# Fitting a helical minibinder to a MazG domain protein

This site posed a problem of mixed chemistry: exposed hydrophobic side chains lay among charged residues and backbone polar groups, and a binder had to cover the former while accommodating the latter. The target was a MazG nucleotide pyrophosphohydrolase domain-containing protein from Nitrosomonas, and the binder was a 72-residue minibinder that presented two helices to it. Both the structures and the effect of each change on binding were computed, not measured.

Target sequence: MKNLIPRVIQWAEESNLVNPADIQPESLMMIYKFGKLTEVILQGRNSCSEIGDCLINLIIICRMGNISLAECIDYPLNDKDERLKDPQYMIGLILSSLGKVCKNVGLGKDFKKEVCYLFIYLTIIATLHNSSLLECLDVSFKKLQNKKIIRFNGILLEETHEDYPAALAMMKGNKKMKKIPKKT

Starting binder: MSLREKFKKEVKEFVKAAEKNLKELQKDARELLESGGDEELKKKYKKKLKELLDALEKEAEKITEKWREIYG

Every mutation below is in the binder, and each design was built on the running best.

## Design 1: L53I and T64V

On helix 2, L53 lay against target Q24 and L28, while T64 only grazed target G92, L95 and S96. Computationally, the double mutant bound far more favorably than the starting design, and both mutations were carried forward.

I53 added target C102, and V64 settled against target L95 and S96. Replacing a hydroxyl with a methyl beside a leucine plausibly helped, but neither mutation was tested alone.

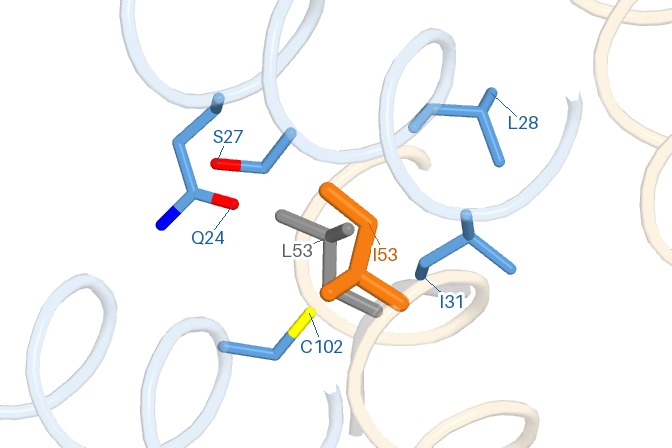
L53I beside target Q24, L28 and C102, with the old side chain gray, the new one orange and target residues blue. Only one of the repeated predictions is pictured each time, with dashes for its possible hydrogen bonds; the text counts only contacts that most of the models share.

## Design 2: L22A and Y71R

L22 on helix 1 touched target L28, M29 and Y32, and Y71 on helix 2 rested on target Y89. With the running best as the baseline, the pair sharply lowered predicted affinity.

The binder could not be placed reliably. Losing nonpolar surface at two distant positions is a possible cause.

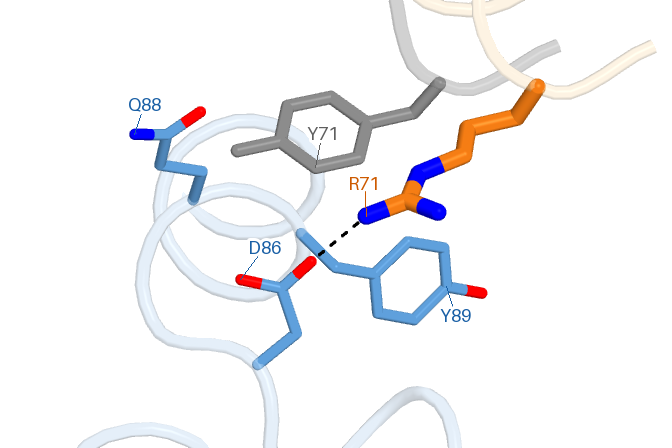
Y71R with target D86, Q88 and Y89.

## Design 3: R4K and I63V

R4 on helix 1 brushed target Q88, and I63 on helix 2 met target L95. Introduced into the running best, these mutations produced no net change in predicted binding and were not kept.

Both new residues retained those partners, consistent with conservative substitutions, although some helix 1 contacts shifted.

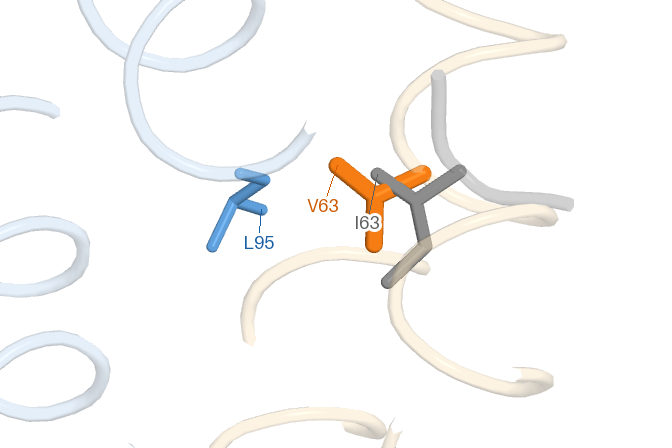
I63V next to target L95.

## Design 4: V11R and E34I

On helix 1, V11 sat against target L42, while E34 hardly reached target K179. By the model's reckoning, this variant was a much weaker binder than the running best.

No dependable complex emerged. A long, charged arginine probably fitted poorly beside the leucine, though E34I may have contributed.

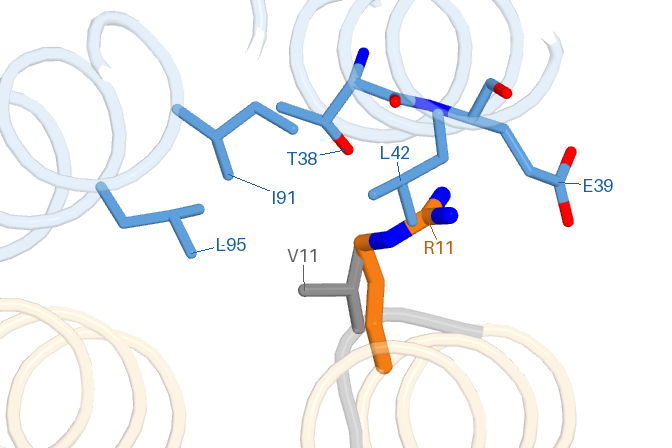
V11R, laid onto the earlier design's pose, near target T38, E39, L42, I91 and L95.

## Design 5: L22H

Histidine replaced the leucine that contacted target L28, M29 and Y32. With L22H, the modelled association seemed to improve, and this became the running best.

H22 kept target M29 and Y32, binder L25 picked up target L28, and binder E19 formed a salt bridge with target K36, despite also approaching target E39. A compact polar ring may suit this spot, or the benefit may have come through those neighbors.

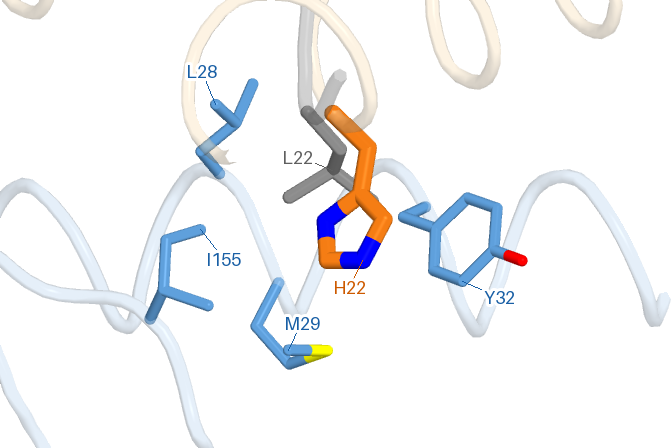
L22H among target L28, M29, Y32 and I155.

## Design 6: R30E

R30 on helix 1 formed salt bridges with target E162 and D163. Computationally, the binder carrying R30E bound unfavorably compared with the running best.

E30 touched only target H161. The likely cost was exchanging two ion pairs for an acid facing an acidic patch.

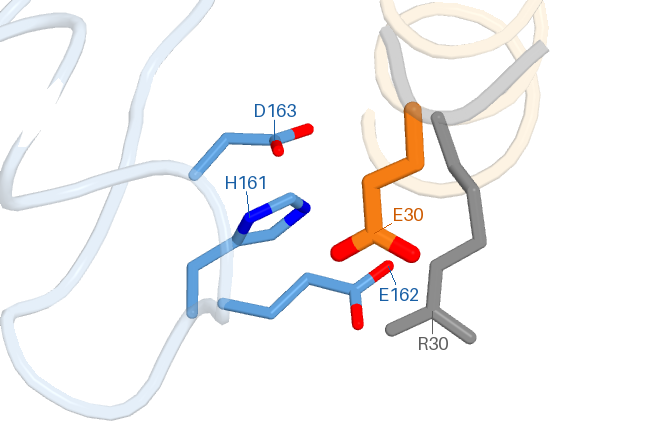
R30E near target H161, E162 and D163.

## Design 7: W67F

W67 on helix 2 covered target Y89, G92 and L93 and hydrogen-bonded to the Y89 backbone. Relative to the running best, W67F greatly lowered predicted affinity.

F67 touched the same residues but lacked the indole NH. That points to the hydrogen bond, although the smaller ring may also have mattered.

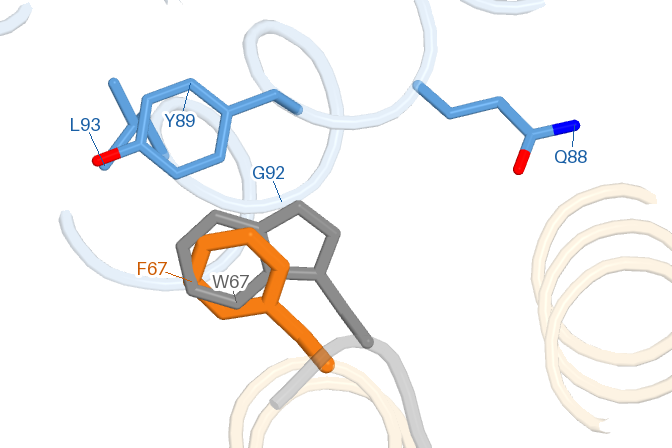
W67F against target Y89, G92 and L93.

## Design 8: L33I and W67F

Here W67F, beside target Y89, was combined with a mutation of helix 1 residue L33, which nestled among target F152, D163, A166, A167 and M170. Together they produced a large loss in computed binding.

I33 lost target A166 and M170, and the hydrogen bond at position 67 was again missing. Given design 7, W67F could account for the drop by itself.

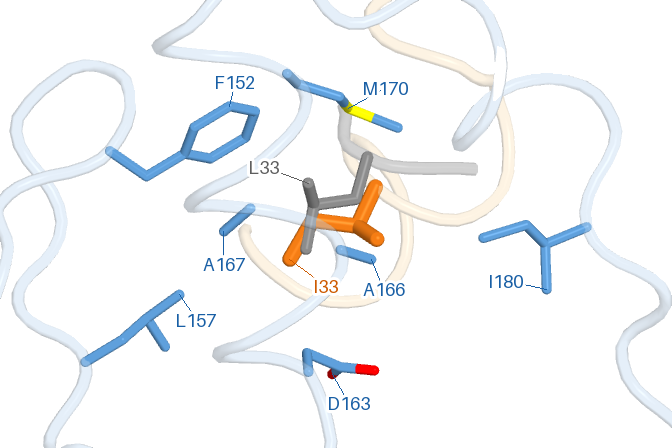
L33I among target F152, D163, A166, A167 and M170.

## Design 9: R30E and L49H

R30 paired with target E162 and D163, while L49 on helix 2 contacted target Q24, P25 and L28. By the model's reckoning, the variant was about as good a binder as the running best, which stayed in place.

E30 had no stable partner and H49 kept only target L28, but binder L25, L52 and I53 gained contacts. Since R30E alone was unfavorable, L49H apparently compensated, perhaps through this repacking.

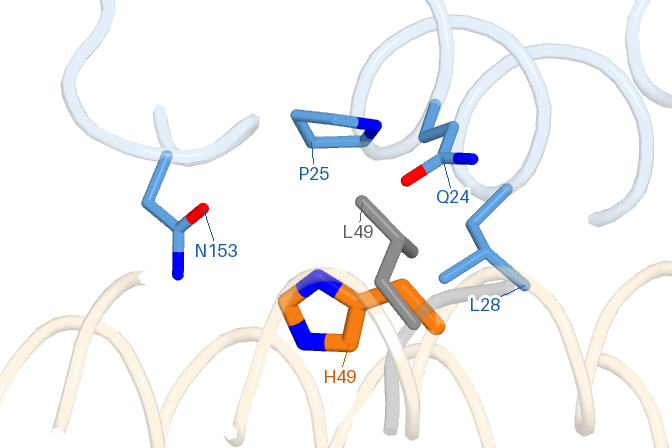
L49H with target Q24, P25, L28 and N153.

## Design 10: L33I and Y71F

L33 occupied the patch around target F152. Y71 lay on target Y89 and hydrogen-bonded to target D86, with a backbone hydrogen bond to target R83. With both mutations, the modelled association seemed to hold, and neither was adopted.

I33 kept most of its partners. F71 lost the hydrogen bonds but lay against target D86, Q88 and Y89, while binder R4 engaged D86 and Q88. The hydroxyl thus appeared dispensable here.

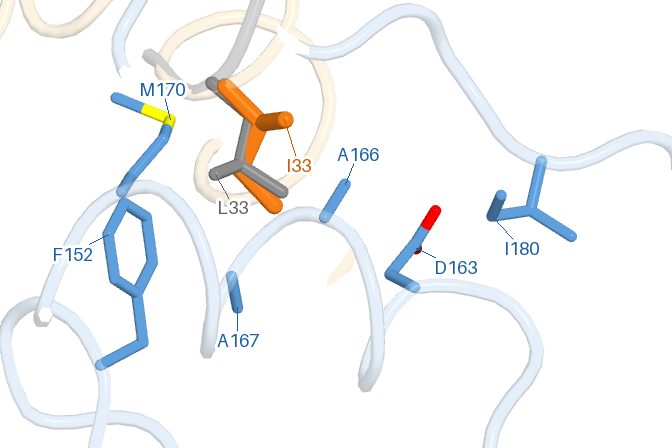
L33I beside target F152, A167 and M170.

## Design 11: H22W

H22 rested against target M29 and Y32. Computationally, the tryptophan variant bound less favorably than the running best.

W22 additionally reached target L28 and L156, but binder E19 lost its salt bridge and binder L32 left target N153. The bulkier ring may have disturbed its neighbors.

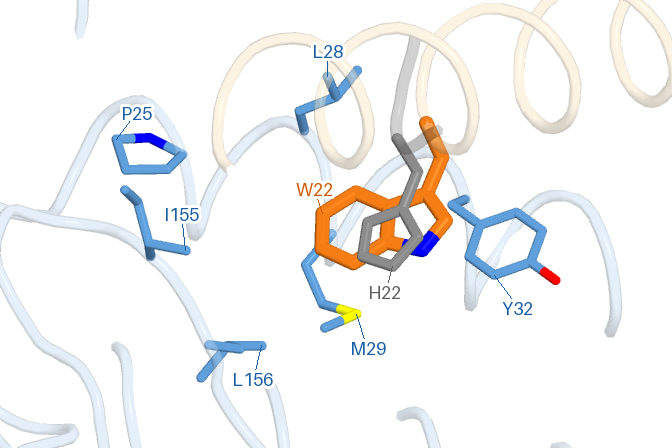
H22W among target L28, M29, Y32 and L156.

## Design 12: V11A

V11 made a nonpolar contact with target L42. Against the running best, trimming it to alanine lowered predicted affinity.

A11 only skimmed target T38 and L42, suggesting that valine's two methyl groups had filled useful space.

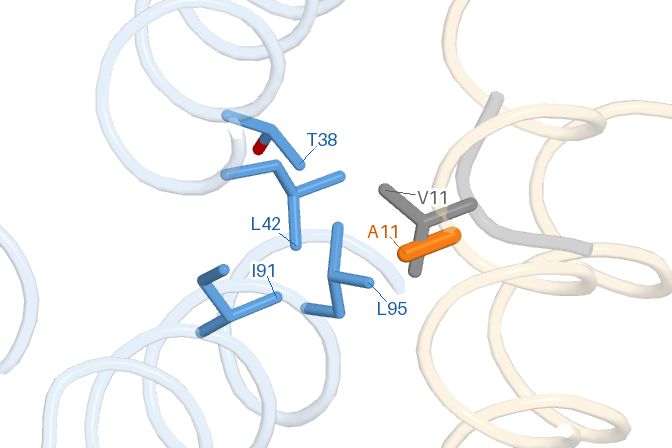
V11A near target T38, L42, I91 and L95.

## Design 13: R30K and E61D

R30 bridged to target E162 and D163, and E61 on helix 2 to target K103. Introduced into the running best, these charge-preserving mutations produced a loss in predicted binding.

K30 kept both salt bridges but no longer lay against D163, and D61 lost its partner. Reach and shape probably mattered, though the two effects cannot be separated.

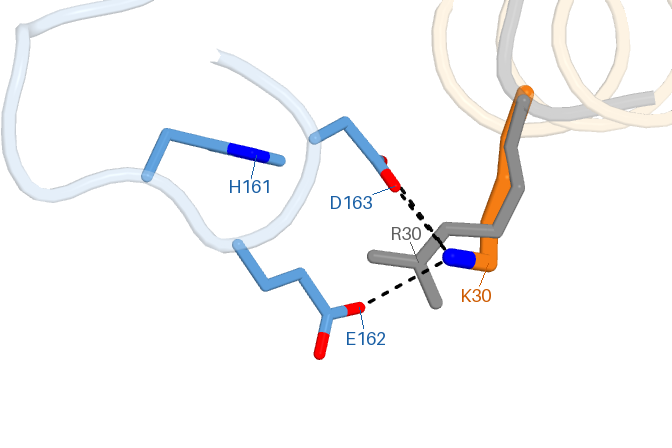
R30K with target H161, E162 and D163.

## Design 14: K8E and A18L

On helix 1, K8 touched target L42 and A18 touched target I31. The model rated this variant a weaker binder than the running best.

Both contacts persisted, but binder F14 lost target I31. The larger L18 may have crowded it away, though the charge reversal could also be responsible.

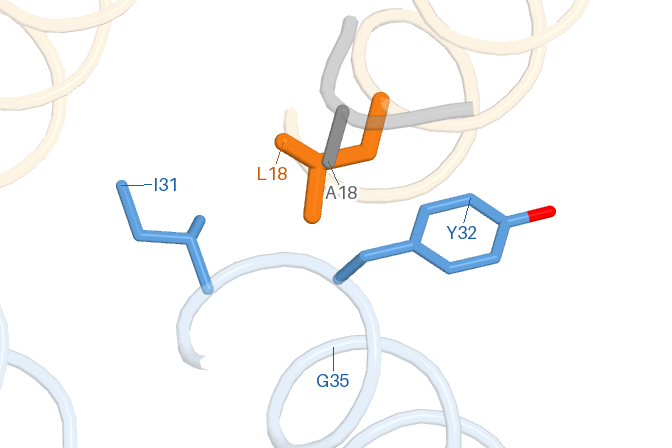
A18L facing target I31, Y32 and G35.

## Design 15: E19M

E19 on helix 1 leaned on target Y32 and paired with target K36, close to the like charge of target E39. With E19M, the modelled association seemed to deteriorate severely.

M19 kept only Y32. Losing the salt bridge apparently outweighed any relief from repulsion, although design 9 lost it without a net penalty, so this explanation is incomplete.

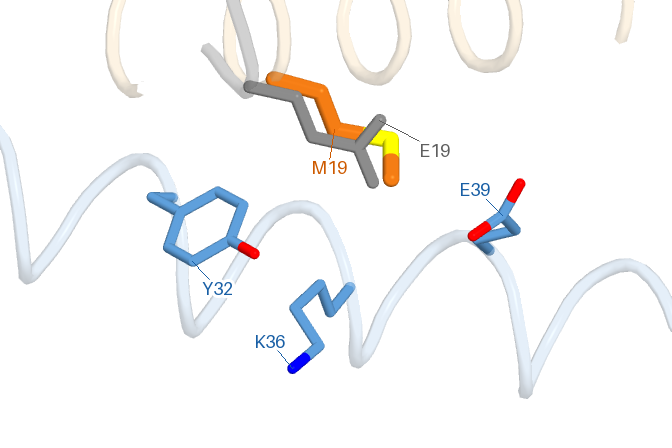
E19M beside target Y32, K36 and E39.

## Design 16: Y71N

Y71 combined contact with target Y89 and hydrogen bonds to target R83 and D86. Computationally, the binder carrying Y71N bound far less favorably than the running best.

N71 still touched Y89 but made neither bond. Phenylalanine had also lost them in design 10, so the missing aromatic ring is the likelier cause.

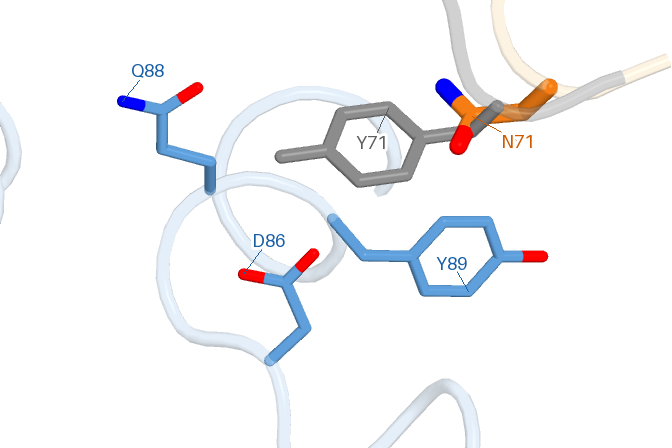
Y71N near target D86, Q88 and Y89.

## Design 17: L33K and L56I

L33 sat in the patch lined by target F152 and M170, and L56 on helix 2 met target I31. The pair kept predicted affinity at baseline and was not carried forward.

K33 retained only target F152, while I56 added target C102 and binder Y45 hydrogen-bonded to the backbone of target N153. These gains may have offset the losses.

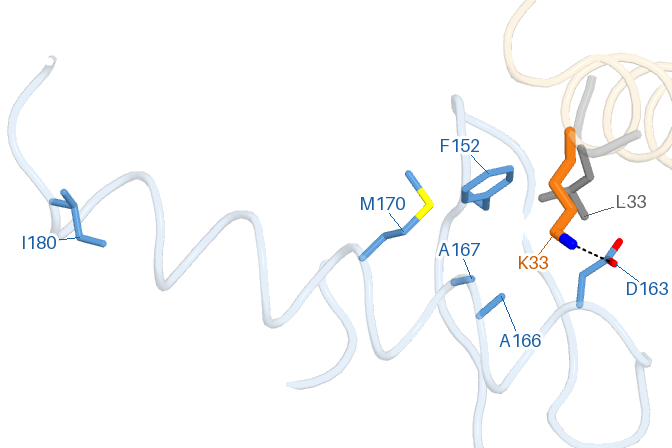
L33K among target F152, D163, A167 and M170.

## Design 18: W67V

W67 spanned target Y89, G92 and L93 and bonded to the Y89 backbone. Introduced into the running best, valine produced a large loss in predicted binding.

V67 lost both the hydrogen bond and L93, and binder Y71 lost its bond to target R83. As with phenylalanine, this suggests that the site favors indole's combination of a broad face and a donor.

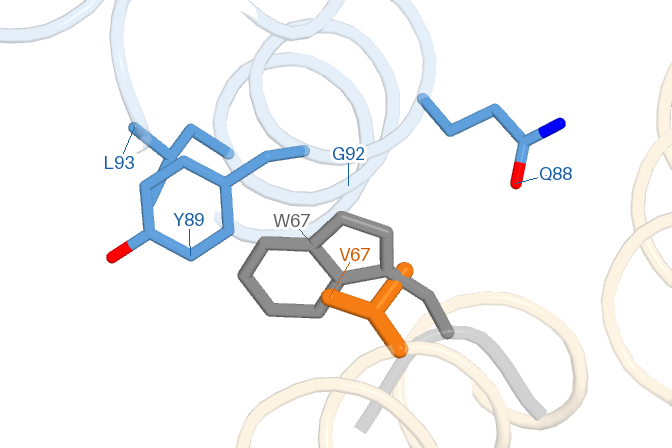
W67V against target Y89, G92 and L93.

## What the predictions favor

The best binder overall was design 5, which carried L22H, L53I and T64V and was predicted to bind far better than the start, with a confidently modelled interface.

Final binder: MSLREKFKKEVKEFVKAAEKNHKELQKDARELLESGGDEELKKKYKKKLKELIDALEKEAEKIVEKWREIYG

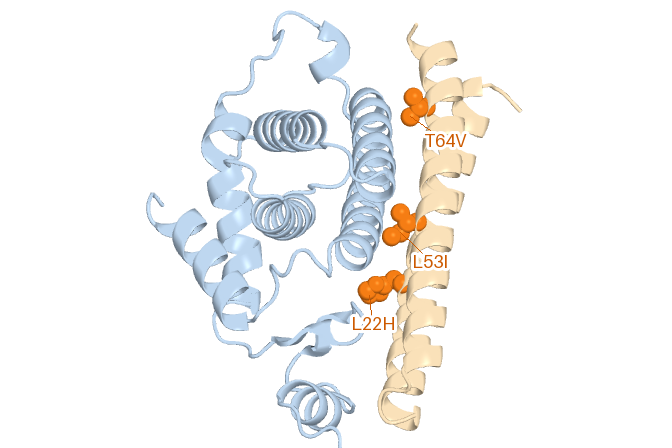
The final complex, with the target pale blue, the binder pale orange and side chains that differ from the start as orange spheres.

On binder helix 2, the predictions favored tryptophan at 67, bonded to the backbone of target Y89, and an aromatic ring at 71. Isoleucine at 53 and valine at 64 were favored as a pair.

On helix 1, they favored valine at 11 against target L42, glutamate at 19 near target K36, and histidine over leucine or tryptophan at 22. Arginine at 30 suited target E162 and D163, although glutamate was tolerated alongside L49H. Positions 4, 33, 49, 56 and 63 accepted substitutions in particular pairings.

The changes to avoid were shrinking 11 or 67, removing the ring at 71, replacing the acid at 19 with methionine, and reversing the charge at 30 on its own. Extra bulk also called for caution: tryptophan at 22 touched more of the target yet was predicted to bind less well.